The target was Band 4.1-like protein 4 (epb41l4a) from zebrafish: FYCEVLLLDESKLILTTQQQGIKKSTRGSVVLDYVFSHVNLAETEYFGVRYCDRSHQTFWLDPSKTLAEHKDLIATGPPYTLYFGVKFYAEDPGKLKEEITRYQFFLQVKQDVLQGRLPCAFNISAQLAALAIQSELGDYDPYKHTAGYVSEYRFVPDQKEDLEDSIEQIHKTLLGQVPAEAENNYLAIAKTLEMYGVDLHPVFGEKQAEYFLGLTPVGVVVYKNKTQVGKYFWPRITKVYFKETQFELRVLGRDCNETSFFFDAASKTACKNLWKCCVEHHTFFRMPE

The starting nanobody, numbered sequentially along its chain, was: ELQLVESGGGLVQAGGSLTVSCAASGRTFSSYAMGWSRQAPGKERELVAGITEGGSTYYADTVKGRFTISRDNAKNTLYLQMNSLKPEDTAMYYCAAGDEGTYTIHPSEYDYWGQGTQVTVSG

Modelled complex:
């Protein structure tokens, strides 16, 4: 057994039979514990490890299953590639107990912005990028940070010169912020963005109309043409069910009447994954504190 | 034809603990969603805890923090650990099973039921 776990700081953790005793009979929890120990996490409940199958679908490694029971992972290697990341986005990352947990959230959300998963308006992009530069470079210094220095770094998918000029101006205003403070301020802004912590799953409605179901810290959101058309909070969801390719979400209305919404996934595998992710979100965000 | 048999009920003092068990036979229950419901005299059956085939759990608000559902697929056995028991927990406790993919607060969504085991909590 040979796998690479890609971490949020772009480093790798190599896990093998020879070094860690990891075999296909090893449970996913053992792999997760190695990764969590390596990055020094105590607040592990927010995090997981992903893999991609040959069809480019992503799945979370199940801690209760053996690696051999992850059939779609095993089919991809050896070698295997795993991805460490945030599985459940805290609604307020500022309330996370440990700085190392907030740092990993910062790295994840920075990646989400860079990869376009967390869209930001121009002004918000400039503020976020300036905070990221403050964390990495420290205070603005005109002898180190010569004209155009922002262009050496990537923060957003389409980073143009006018944005880079704005980033520089904001960086100059952040003097004295230490890295942890800048990272917390980054998260305080990012948590307010519409797509923060949204796990999108493509589905089809009636007449094959295309939708996305977003699994979020507060509930399930339904999107049509990038527009929110429904929002259902976790406490009001009374049933999550799948059979074959059909996914059912049942929601309790304010009138105490329940309504079921039905969607089709592209495949049985995609449907089961949507269901599993949805159930796991519901369980996590319904837990007391 | 999944058959479910509960055991472990009995009399316990308030503040005490009790574990009830459910043995499945006829088929493995590794592919079923499982649950515990209870019914007190004169009241409707309510789902108190559920667990998916993959181990995700659900608890009614009235038992959250006090009860723990678990399953042992190797032994085809479902468990409910009940701590800090109160007199209002007195009920007949029923084991339930439903199709893979079931995750619900509604007892009516479960297909297979046991005969029940009585739990009585005295003041």
């Amino acid at each position: 057994f040979y796998c690479e776990v890609l971490l949020l700081d772009e480093s790798k953790l190599i896990l093998t039979t020879q070094q860690q005793g990891i075999k296909k009979s090893t449970r996913g929890s053992v792999v997760l514990d190695y990764v969590f120990s390596h990055v020094n996490l105590a607040e592990t409940e927010y995090f997981g490890v992903r893999y991609c199958d040959r069809s480019h679908q992503t799945f979370w490694l199940d801690p209760s299953k053996t690696l051999a029971e992850h059939k779609d992972l095993i089919a991809t290697g050896p070698p295997y590639t795993l991805y460490f990341g945030v599985k459940f986005y805290a609604e307020d990352p500022g309330k996370l107990k440990e700085e190392i947990t907030r740092y990993q959230f910062f790295l994840q959300v920075k990646q989400d912005v860079l990869q376009g998963r967390l869209p930001c308006a121009f002004n918000i992009s400039a503020q976020l990028a300036a905070l990221a530069i403050q964390s990495e470079l420290g205070d603005y210094d005109p002898y180190k940070h010569t004209a155009g220095y922002v262009s050496e770094y990537r923060f957003v998918p389409d980073q143009k010169e006018d944005l880079e000029d704005s980033i520089e101006q904001i960086h100059k205003t952040l003097l004295g912020q230490v890295p942890a403070e800048a990272e917390n301020n980054y998260l305080a802004i990012a948590k307010t963005l519409e797509m923060y912590g949204v796990d999108l799953h493509p589905v089809f409605g009636e007449k094959q109309a295309e939708y996305f179901l977003g699994l979020t810290p507060v509930g399930v959101v339904v999107y049509k043409n990038k527009t929110q058309v429904g929002k259902y909070f976790w406490p009001r969801i009374t049933k999550v069910y799948f059979k074959e390719t059909q996914f059912e979400l049942r929601v309790l209305g304010r009138d105490c009447n329940e309504t079921s919404f039905f969607f089709d996934a592209a495949s049985k595998t995609a449907c089961k994954n949507l269901w599993k992710c949805c159930v796991e979100h519901h369980t996590f965000f319904r837990m007391p504190e | 034809e999944l058959q479910l048999v509960e055991s472990g009920g009995g009399l316990v003092q308030a503040g005490g603990s009790l574990t009830v068990s459910c043995a499945a036979s006829g088929r493995t229950f590794s592919s079923y969603a499982m649950g515990w419901s209870r019914q007190a005299p004169g009241k409707e059956r309510e789902l108190v805890a559920g667990i998916t085939e993959g181990g995700s759990t659900y608890y009614a608000d009235t038992v959250k923090g006090r009860f723990t559902i678990s399953r042992d697929n190797a032994k085809n056995t479902l468990y409910l650990q009940m701590n800090s028991l109160k007199p209002e927990d007195t009920a007949m406790y029923y084991c339930a099973a439903g199709d893979e993919g079931t995750y619900t607060i509604h007892p009516s969504e479960y297909d297979y039921w046991g005969q029940g085991t009585q739990v009585t909590v005295s003041g």

Every structure and every change in binding that follows was predicted by computation, and none was confirmed by measurement.

## Candidate 1

We began with five mutations to the binder: R27F, S31D, E53S, S56W and S108D. The predicted outcome for binding was an improvement, and all five were carried forward.

Look at position 56, in CDR2. Serine had only grazed V279, E280 and T283 on a target helix, whereas tryptophan lay against them and hydrogen-bonded to E280. Binder D99 also gained contact with target Y241. Position 53 still just brushed target W275, and the other mutated sites had no lasting contact. The larger ring was a plausible cause, though it was not tested alone.

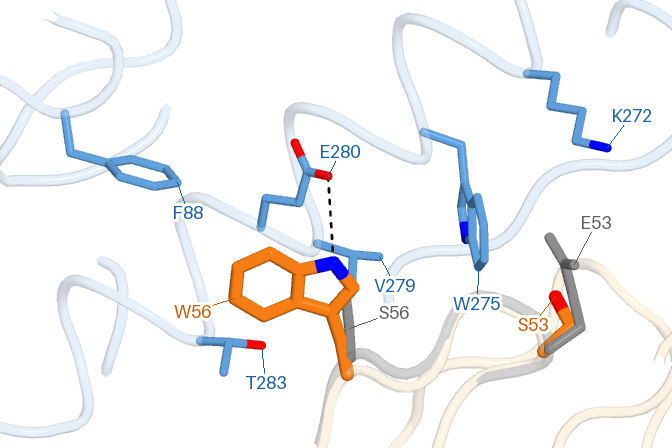
S56W and E53S are shown near target W275, V279, E280 and T283, with old side chains gray, new ones orange and target residues blue. Each close-up shows one of several predicted models, with close polar atoms joined by dashes; some don't hold up in repeat predictions, and the text doesn't count them.

## Candidate 2

Predicted binding under D31Y and W56Y was severely impaired, so neither mutation was kept.

D31, in CDR1, had held no stable contact, while W56 had rested on the target helix. Tyrosine can also pack and donate a hydrogen bond, yet this binder could not be placed reliably, leaving no new contacts to explain the loss.

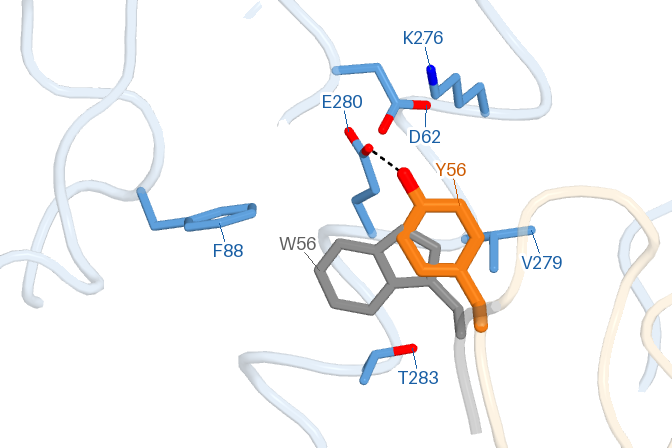
W56Y is shown beside target K276, V279, E280 and T283.

## Candidate 3

The binder bearing G54S, W56Y and D108E was predicted to engage the target about as tightly as the best design so far, and we stayed with candidate 1.

Y56 preserved the packing against target V279 and E280 and the hydrogen bond to E280, giving up T283. Position 54 traded a glancing contact with target S64 for equally faint ones with W275 and K276, and position 108 remained free. Since tyrosine was tolerated at 56 here, D31Y became the likelier culprit in candidate 2.

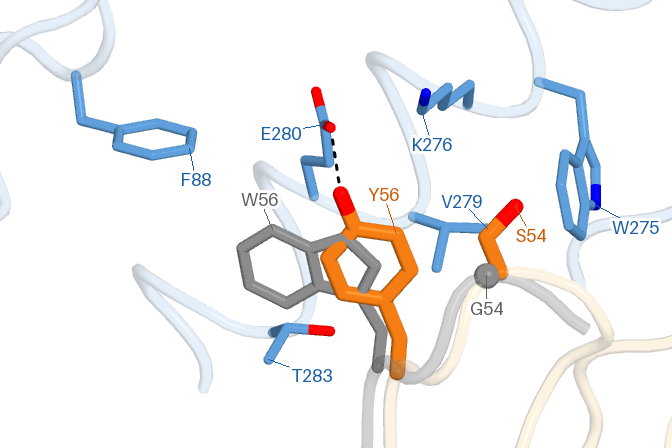
W56Y and G54S appear with target W275, K276, V279, E280 and T283.

## Candidate 4

With T52E, E100Q, G101M and I105K in place, the modelled binder appeared to fall far below the best design so far. The set was dropped.

No trustworthy complex emerged, but consider what the old residues had done. In CDR2, T52 had leaned on target W275. In CDR3, E100 had touched target F242 and formed a salt bridge with K272, the G101 backbone had hydrogen-bonded to target W275, and I105 had packed and paired backbones with target T238. Removing a paired charge, or adding charge and bulk at close contacts, could each have hurt.

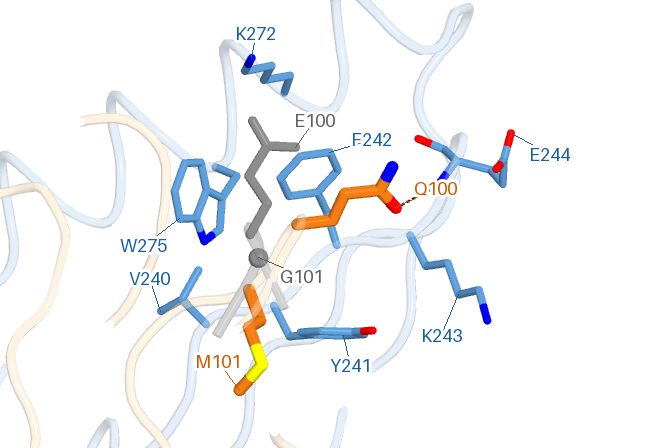
E100Q and G101M are drawn among target Y241, F242, K272 and W275.

## Candidate 5

If G54S, W56Y, I105V and D108E were made, the prediction went, the binder would bind slightly better. This became the best design so far.

Y56 lay against target K276, V279 and E280, still hydrogen-bonding to E280, while S54 and E108 had no steady partners. Only I105V separated this from candidate 3. The smaller valine held target T238 just as isoleucine had, so its contacts did not explain the small gain.

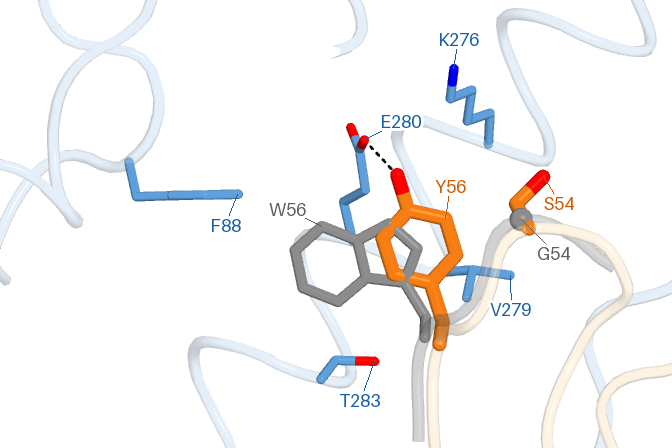
W56Y and G54S are shown with target K276, V279, E280 and T283.

## Candidate 6

Next came G50A and V105I. The computed outcome for binding was essentially no change, and candidate 5 stood.

Position 50, in CDR2, stayed clear of the target, and either side chain at 105 held target T238. Elsewhere, binder Y56 shifted from target K276 to T283, binder Y58 and K64 picked up target R286 and P288 respectively, and binder H106 lost its packing against target E258. Any preference for valine at 105 therefore looked marginal.

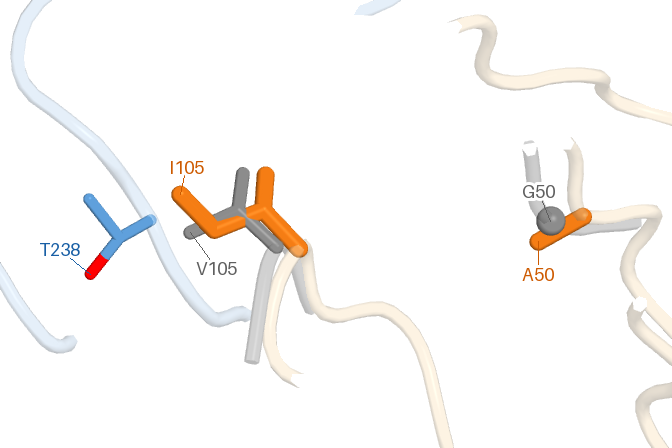
V105I and G50A are drawn with target T238.

## Candidate 7

Under T102R and Y103R, both in CDR3, predicted binding was greatly impaired, and the pair was discarded.

T102 had only skimmed the surface. Y103, however, had linked a target strand and helix, pairing backbones with V240, nestling against V240, V279 and H282, and hydrogen-bonding to H282 and T283. The mutant found no dependable placement. Probably a flexible, charged arginine could not replace the ring in that partly hydrophobic site, although T102R may have shared the blame.

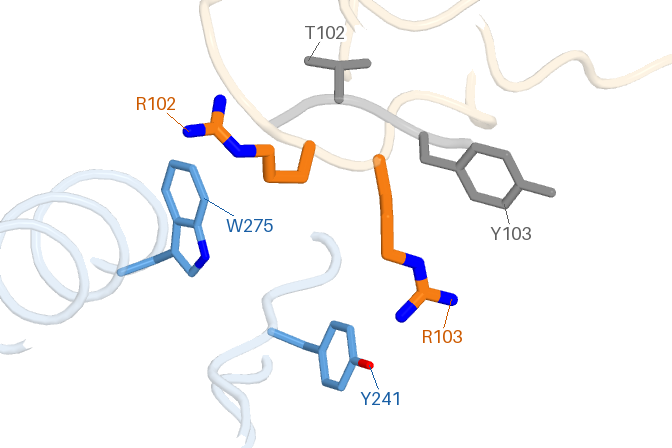
Y103R and T102R are shown near target Y241 and W275, with the old binder laid onto the new pose.

## Candidate 8

The binder bearing G101Y alone was predicted to engage the target far less tightly than the best design so far, so glycine stayed.

Tyrosine kept the backbone hydrogen bond to target W275 and added packing against Y241, F242 and W275. But notice the cost: binder T52 came away from target W275, binder Y56 from target K276, and binder E100 from target F242. The ring may have wedged the surrounding loops off the surface, losing more than it gained.

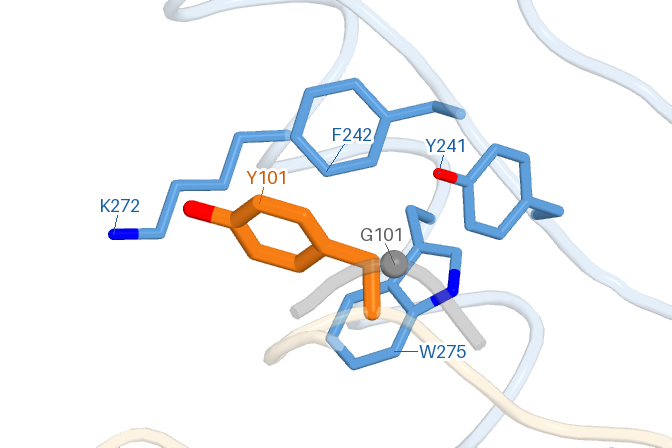
G101Y appears among target Y241, F242, K272 and W275.

## Candidate 9

With S54E and V105I in place, the modelled binder appeared to outbind the best design so far by a slight margin. Both were carried forward.

S54 had lacked a stable partner. Glutamate reached into a cluster of target lysines, forming salt bridges with K65, K272 and K276, and rested against W275. It also approached the negative target D62, which may have limited the benefit. Position 105 kept the same contacts with target T238, so charge pairing was the likelier explanation.

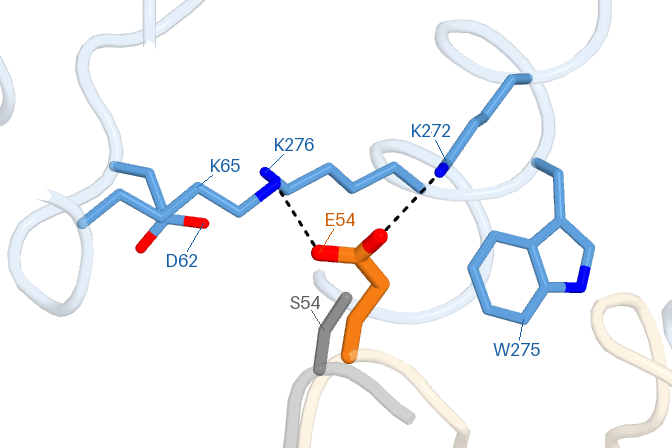
S54E is shown with target D62, K65, K272, W275 and K276.

## Candidate 10

If E54N, Y103E and I105T were made, the binder was expected to bind far worse. We kept candidate 9.

No reliable complex was obtained. Asparagine removed the charge facing the target lysines, glutamate replaced the ring that had sat against target V240, V279 and H282, and threonine made position 105 more polar. This echoed candidate 7 in suggesting that Y103 mattered, though neither candidate isolated it.

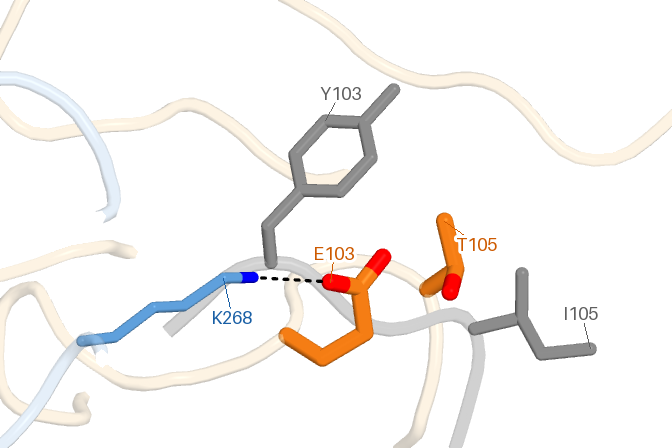
Y103E and I105T are drawn with target K268, the old binder overlaid on the new pose.

## Candidate 11

The binder then received G50T, G55R, Y56A, K64S and I105L. The predicted outcome was a slight improvement, making this the best design so far.

Much was given up. A56 retained only target V279, losing K276 and E280. L105 barely reached target T238, without the backbone pairing, and binder H106 stopped packing against target E258. In return, binder T57 gained a backbone hydrogen bond to target T283, and binder Y58 settled against target H282.

In the framework, K64S gave up contact with target P288 but removed a positive charge near target R286. R55 merely brushed the target's S64, and T50 had no partner. Reduced repulsion and a resettled CDR2 may have outweighed the losses, but no single mutation could be credited.

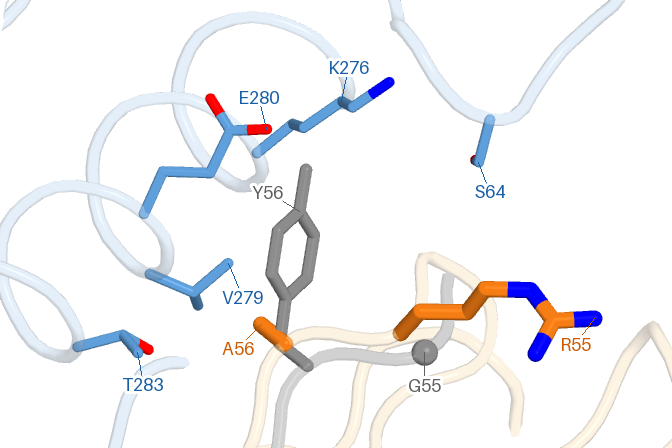
Y56A and G55R appear beside target S64, K276, V279, E280 and T283.

## Candidate 12

Computed binding under A56S and G101W was sharply impaired, and both were rejected.

A56 had touched target V279, and the G101 backbone had hydrogen-bonded to target F242 and W275. The new binder could not be positioned with confidence. Recalling G101Y, the natural inference was that a large ring did not fit where the backbone ran so close to the target.

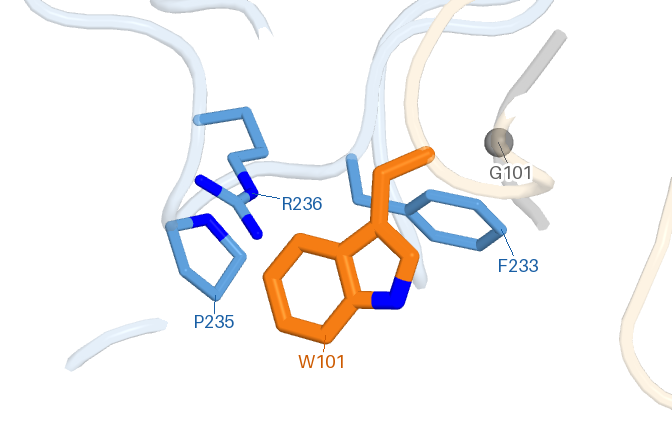
G101W is shown near target F233, P235 and R236, with the old binder superimposed on the new pose.

## Candidate 13

The binder bearing T50M, L105I and E108D was predicted to hold the target about as tightly as the best design so far, and was not adopted.

Isoleucine restored packing and backbone pairing with target T238. M50 stayed free, and D108 lost a faint contact with target R250. Binder Y58 gained a hydrogen bond to target R286, and binder H106 packed against target E258 again. However, binder A56 left target V279, and binder T57 and Y103 lost hydrogen bonds to target T283. Gains and losses apparently cancelled.

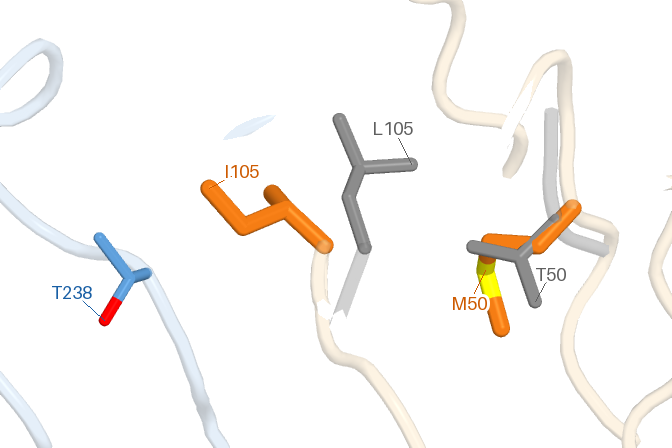
L105I and T50M are shown with target T238.

## Candidate 14

With T50M, S53T and L105I in place, the modelled binder appeared roughly to match the best design so far, which remained candidate 11.

M50 again found no partner, and T53 grazed target W275 as serine had. Binder I105 and H106 regained their hold on target T238 and E258, while binder A56 lost target V279 and binder Y103 its hydrogen bond to target T283. Contact with the strands seemed to come at the helix's expense.

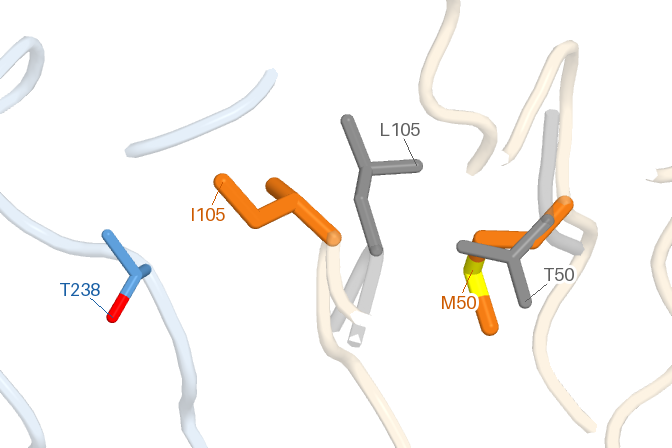
L105I and T50M are drawn alongside target T238.

## Candidate 15

If A96V was made, the binder was expected to bind about equally well. The mutation was not kept.

At the base of CDR3, neither alanine nor valine made lasting contact with the target, consistent with the neutral result.

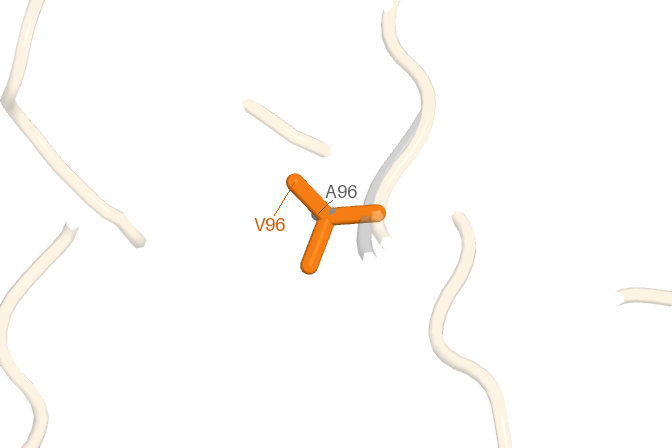
A96V is shown with no target residue close enough to draw.

## What this target wanted

The best design overall was candidate 11, predicted to bind far better than the start, with a confidently modelled interface: ELQLVESGGGLVQAGGSLTVSCAASGFTFSDYAMGWSRQAPGKERELVATITSERATYYADTVSGRFTISRDNAKNTLYLQMNSLKPEDTAMYYCAAGDEGTYTLHPEEYDYWGQGTQVTVSG

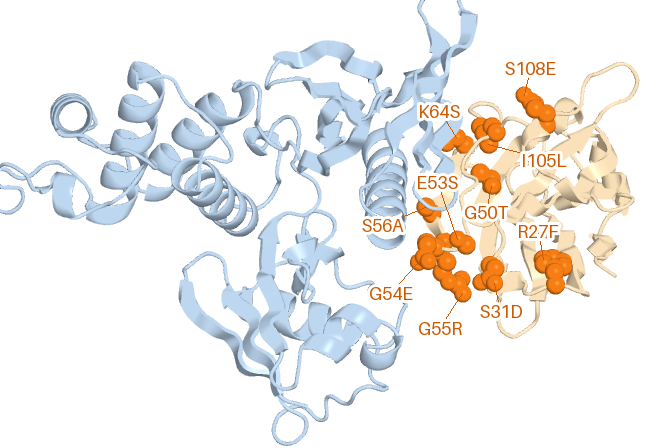
The whole final complex is shown with the target pale blue, the binder pale orange and side chains that differ from the start as orange spheres.

So what did the predictions favor? In CDR3, they favored glycine at 101, close against target F242 and W275, and tyrosine at 103, spanning target V240 and the helix at V279, H282 and T283. Around these, binder D99, T104 and H106 hydrogen-bonded to target Y241, T238 and E258 respectively. Position 105 accepted isoleucine, valine or leucine.

The favored designs also set acidic side chains against the target's basic ones: E54 against K65, K272 and K276, D61 against R286, E100 against K272, and E109 against K239 and R250. CDR2 covered the helix through T52, T57, Y58 and position 56, where either an aromatic ring or, alongside other mutations, alanine could meet target V279.

Above all, the predictions argued against bulk at binder position 101 and, with less certainty because other mutations came along, against a charged replacement for Y103.